Side chains and predicted binding in a minibinder against a CheW domain protein

The target is a CheW domain-containing protein from Myxococcia.

Target sequence: MAELRNVIVFSIARSAGGGAARYALELRWVREVVSLGFITNVPTAPTAVSGVCNLHGTILPVLDVSGLLGEECGPPARQGDGALVIELEGLVVALRVDQVDHVASLHETGGAVIDGAGRTLTLLDPAKLIRRATELVIAAGAGEAPPS

Starting binder: SLAEKFRRLFREALEARERGDRDRIGEIMREFIEEYEREVPNASQHSKEIVKKLRKFIRETDSLDLLILHFWVLGAALLALA

Nothing here is measured at the bench: every structure and every effect on binding is a computed prediction.

1. The mutation p.Asp65Pro is predicted to weaken affinity greatly relative to the starting binder, which remains the template, meaning the best design so far. Binder Asp65, in helix 4, rests against target Thr134, which proline only grazes. The binder shifts and loses hydrogen bonds to target Thr40 and the Ile59 backbone. Proline's rigid ring may disturb how this helix sits.

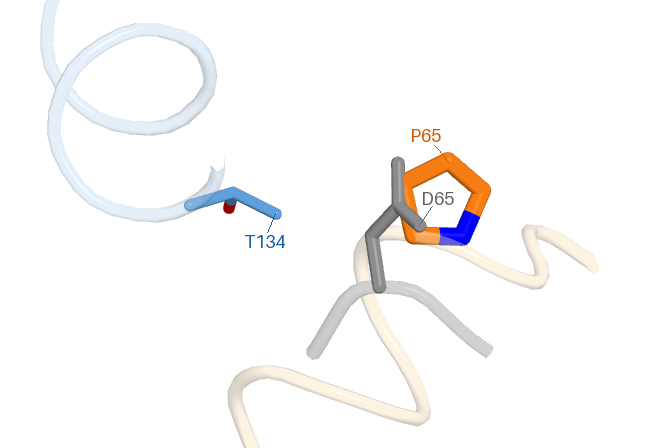
The mutation p.Asp65Pro beside target Thr134, with the old side chain in gray, the new one in orange and the target in blue. Here and below, any dashes link polar atoms that lie close in one sampled model; the text follows the consensus of the predictions, so the two can differ.

2. When you put p.Ala76Lys into the binder, predicted affinity rises sharply. Alanine at this helix 4 position lies against target Val42. Lysine keeps that contact and adds a salt bridge to target Glu144. It probably suits the site because its hydrocarbon stem can cover the valine while its charged tip reaches the acid. This candidate becomes the template.

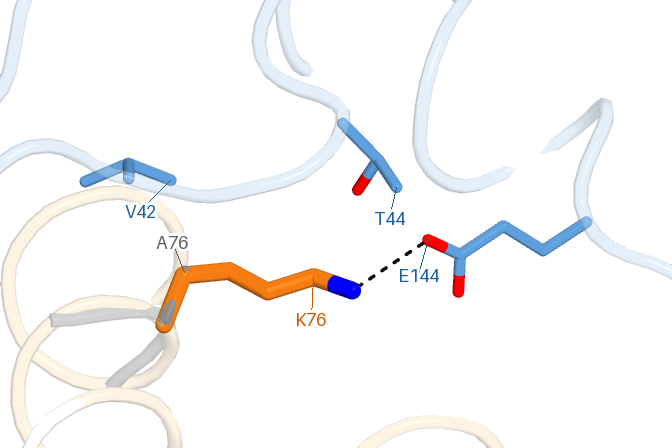
The mutation p.Ala76Lys with target Val42, Thr44 and Glu144.

3. Together, p.Glu4Pro, p.Ile50Val and p.Leu81Ala are expected to be highly detrimental to binding, so the template stands. Binder position 4, in helix 1, lets go of target Pro147, and position 81, in helix 4, lets go of target Thr40. The smaller valine in helix 3 still meets target Ile59. Lost packing and a proline within a helix could both contribute, but their effects cannot be separated.

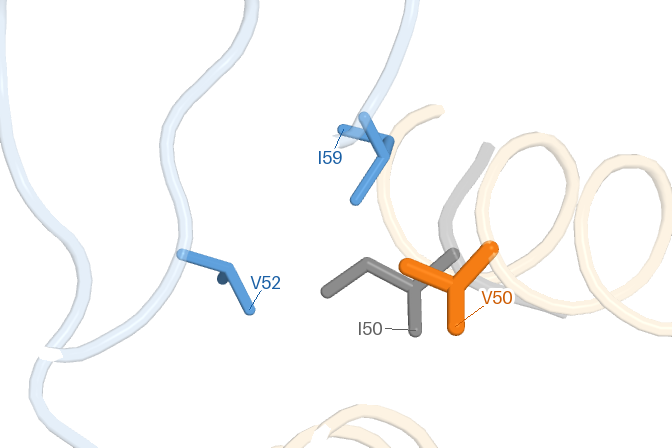
The mutation p.Ile50Val with target Val52 and Ile59.

4. Applied to the template, p.Trp72Tyr favors predicted binding and is carried forward. The template's tryptophan, in helix 4, touches target Val137 and Ala140. Tyrosine retains both and also reaches target Ala45 and Pro46. The smaller ring seems to fit better between the target's helix and loop, even though some contacts elsewhere lapse, including that of binder Phe57 with target Leu91.

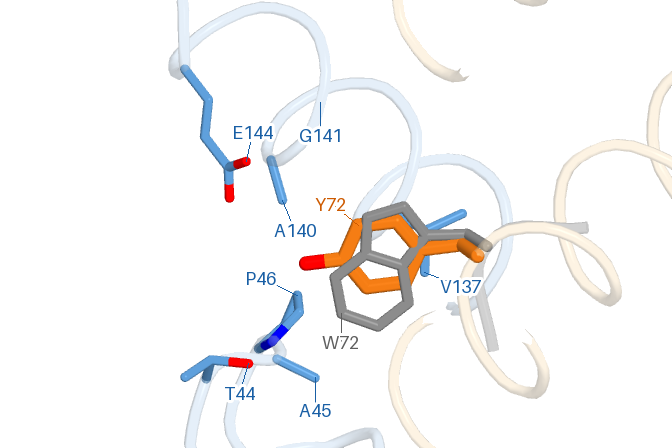
The mutation p.Trp72Tyr among target Ala45, Pro46, Val137 and Ala140.

5. For p.Leu66Gln, p.Leu69Ala and p.His70Arg, all in helix 4, the prediction is a much worse binder, and none is kept. Glutamine stays on target Leu91 and adds a hydrogen bond to Thr134, while arginine preserves the contact with target Pro61. Alanine keeps target Val137 but trades Ala133 for Thr134. Hydrogen bonds from binder helix 3 to target Asn54 and Ile59 disappear. Removing leucines from a largely nonpolar surface is a plausible cause, though no mutation is isolated.

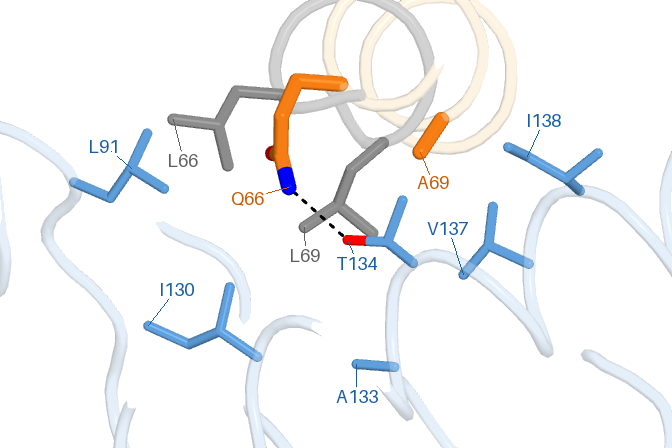
The mutations p.Leu69Ala and p.Leu66Gln with target Leu91, Ala133, Thr134 and Val137.

6. The mutation p.Glu60Lys leaves predicted affinity about as it is, and the template is unchanged. Neither side chain at this helix 3 position makes a lasting contact with the target, which probably explains why reversing the charge matters so little.

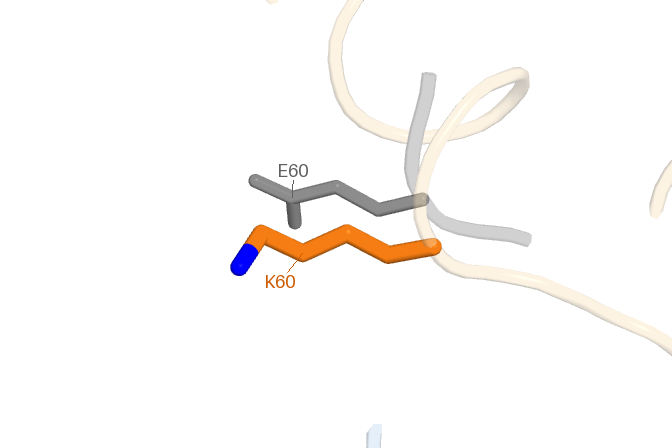
The mutation p.Glu60Lys, with no target residue near enough to draw.

7. When you put p.Ile68Lys into the binder, predicted affinity falls steeply, and isoleucine stays. In helix 4, it only brushes target Val137 and Ile138. Lysine settles against Ile138, while binder Arg17 loses its own contact with that residue. A charge beside these nonpolar side chains may be costly, although the contacts hardly explain so large a drop.

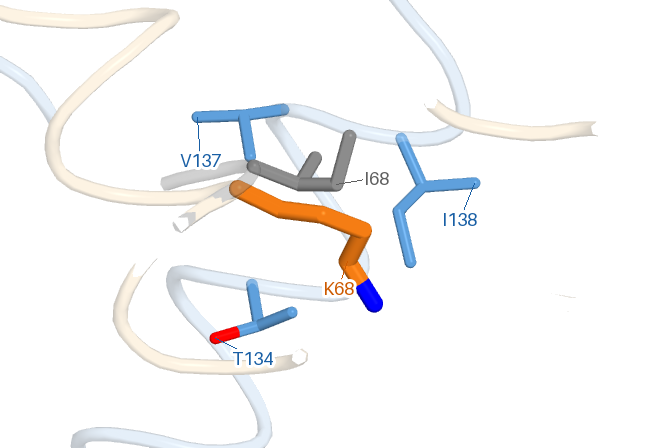
The mutation p.Ile68Lys with target Thr134, Val137 and Ile138.

8. Relative to the template, p.Lys53Leu, p.His70Val and p.Tyr72Asp together are expected to be detrimental to binding, and are set aside. Leucine, in helix 3, still touches target Ile59 but cannot make lysine's hydrogen bond to its backbone. Valine gives up target Pro61 and only skims Leu91. Aspartate retains just target Val137 from the patch that tyrosine covers. Any of these losses could contribute.

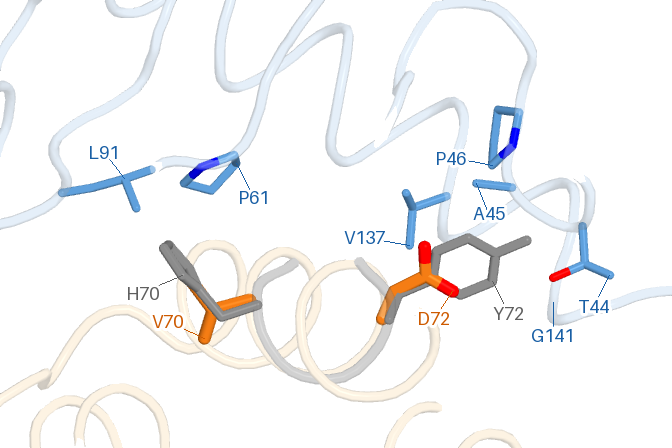
The mutations p.Tyr72Asp and p.His70Val with target Ala45, Pro46, Pro61, Leu91 and Val137.

9. Applied to the template, p.Leu74Tyr is modelled as roughly binding-neutral and is not adopted. Leucine in helix 4 contacts target Val52 and Ile59. Tyrosine keeps these, adding target Pro61 and a hydrogen bond to the Ile59 backbone. Binder Val73 meanwhile loses its contact with Pro61, so gain and loss may cancel.

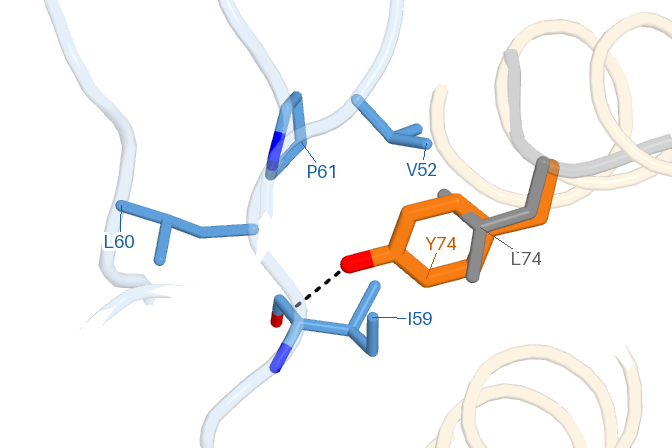
The mutation p.Leu74Tyr with target Val52, Ile59, Leu60 and Pro61.

10. For p.Lys76Leu, the prediction is a far worse binder, so lysine remains. Leucine lies against target Val42 and Ala45, but the salt bridge to target Glu144 is gone. Alanine and leucine both touch Val42 and both fare much worse than lysine, which suggests that charge matters more here than nonpolar bulk.

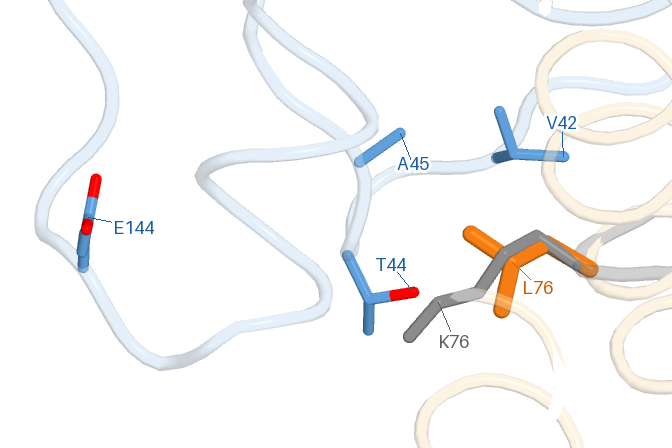
The mutation p.Lys76Leu with target Val42, Ala45 and Glu144.

11. The mutation p.Glu49Trp leaves computed affinity essentially where it is, and is not retained. Glutamate in helix 3 hydrogen-bonds to target Asn54 and leans on Ile59. Tryptophan rests against both without the hydrogen bond. Its broad ring may compensate, or the bond may simply be worth little.

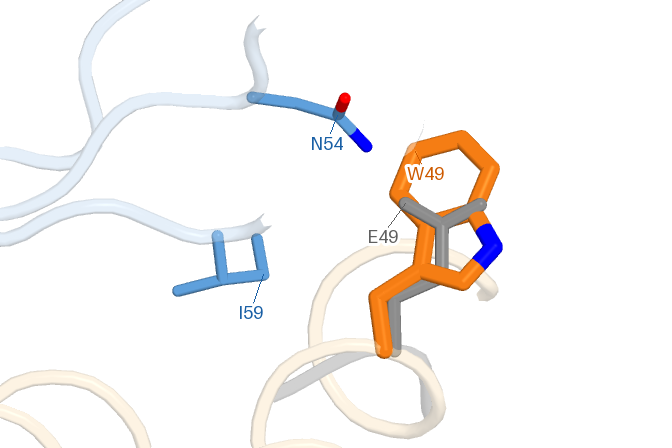
The mutation p.Glu49Trp with target Asn54 and Ile59.

12. When you put p.Arg11Leu into the binder, predicted affinity holds, as does the template. Arginine in helix 1 hydrogen-bonds to the backbone of target Glu144 and touches Pro146, whereas leucine meets target Ala145. These residues lie in the target's terminal loop, which may be flexible enough to accommodate either side chain.

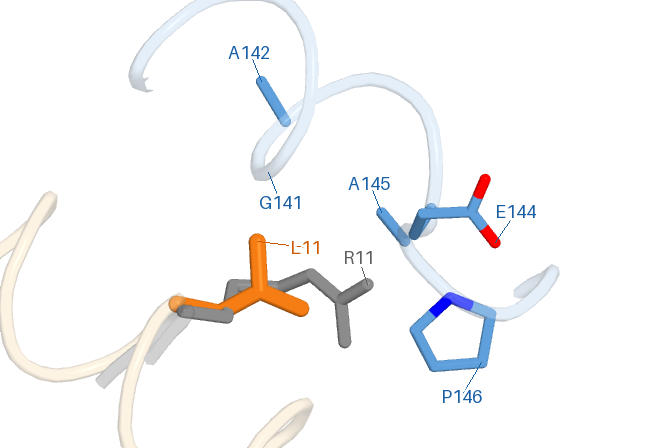
The mutation p.Arg11Leu with target Glu144, Ala145 and Pro146.

13. Relative to the template, p.Ala77Ser is expected to be about neutral for binding, and alanine stays. Both small residues sit against target Val52 from helix 4. Binder Val73 picks up target Gly51, and binder Glu49 loses its hydrogen bond to target Asn54. Serine is probably close enough in size to fill the same space.

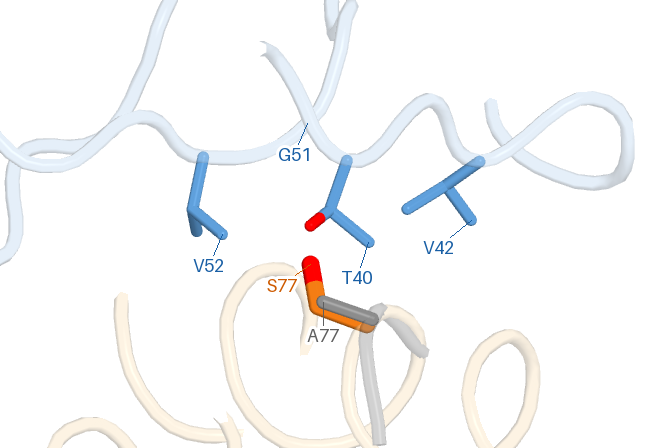
The mutation p.Ala77Ser with target Thr40, Val42, Gly51 and Val52.

14. Applied to the template, p.Ala80Ser is predicted to be nearly binding-neutral and is not carried forward. Alanine, near the end of helix 4, scarcely reaches target Asn41, while serine hydrogen-bonds to its backbone. The bond from binder Glu49 to target Asn54 is again lost. A new hydrogen bond often just replaces one to water, which may limit its value here.

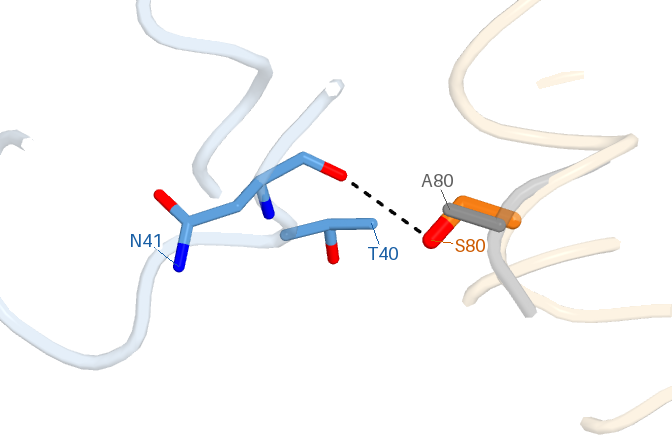
The mutation p.Ala80Ser with target Thr40 and Asn41.

15. For p.Arg11Met, p.Leu14His and p.Leu69Tyr, the prediction is a far worse binder, and the template stands. The candidate cannot be placed reliably on the target, so its contacts are unknown. In the template, binder Leu14 in helix 1 covers target Ile138, Gly141 and Ala142, and binder Leu69 meets target Ala133 and Val137. More polar, rigid rings might fit poorly at these sites, but that is conjecture.

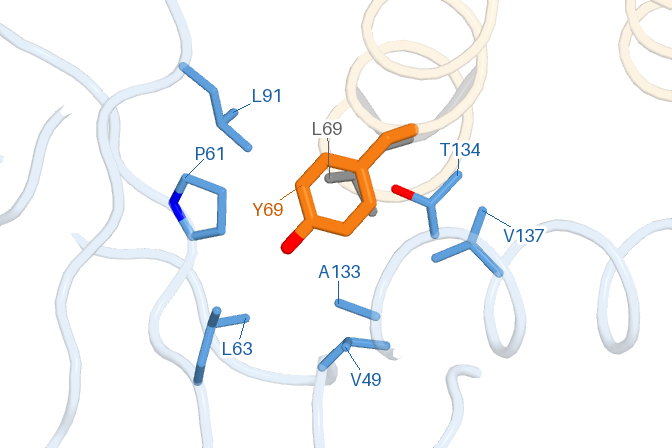
The mutation p.Leu69Tyr among target Leu63, Ala133, Thr134 and Val137.

16. The combination of p.His46Tyr, p.Phe57Val and p.Glu60Lys, all in helix 3, improves predicted affinity and becomes the template. Tyrosine preserves histidine's hydrogen bond to target Thr40 and adds packing against Thr40 and Ile59. Positions 57 and 60, previously without stable contacts, now both reach target Leu91, and the lysine also touches Gly90. Binder Thr61 gains a hydrogen bond to target Glu89, although binder Leu74 leaves target Val52. Since p.Glu60Lys alone is neutral, the gain probably needs at least one of the other mutations.

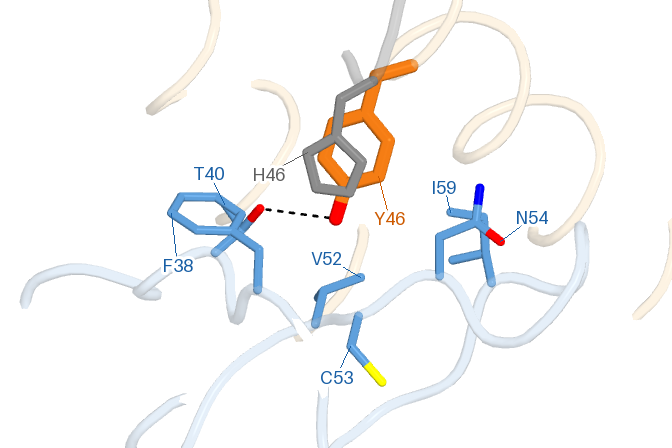
The mutation p.His46Tyr with target Phe38, Thr40, Asn54 and Ile59.

The best design overall is candidate 16, which carries p.His46Tyr, p.Phe57Val, p.Glu60Lys, p.Trp72Tyr and p.Ala76Lys. It is predicted to bind far better than the starting binder, and its interface is modelled with confidence.

Final binder: SLAEKFRRLFREALEARERGDRDRIGEIMREFIEEYEREVPNASQYSKEIVKKLRKVIRKTDSLDLLILHFYVLGKALLALA

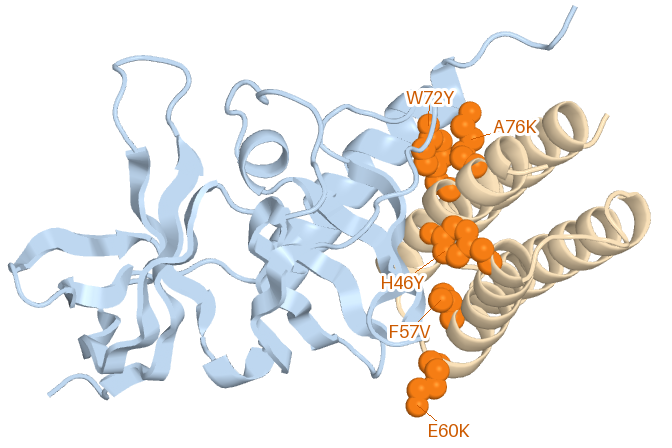
The whole final complex, with the target in pale blue, the binder in pale orange and side chains that differ from the start as orange spheres.

Against this target, the predictions favor a largely nonpolar face on binder helix 4 with a well-placed positive charge. The clearest preferences are lysine at position 76, pairing with target Glu144, and tyrosine at 72, spanning target Ala45, Pro46, Val137 and Ala140. Binder Leu66, Leu69 and His70 cover the target surface around Leu91, Ala133 and Pro61. On binder helix 3, the favored set is Tyr46, Val57 and Lys60, with Lys53 bonding to the backbone of target Ile59. The support for both of these groups comes from combined mutations.

The predictions tolerate the single substitutions tried at binder positions 11, 49, 60, 74, 77 and 80, where an added hydrogen bond brings no clear gain. They disfavor proline at 65, lysine at 68 and a nonpolar residue at 76. Less certainly, they also disfavor making the binder's nonpolar contact residues much smaller or more polar.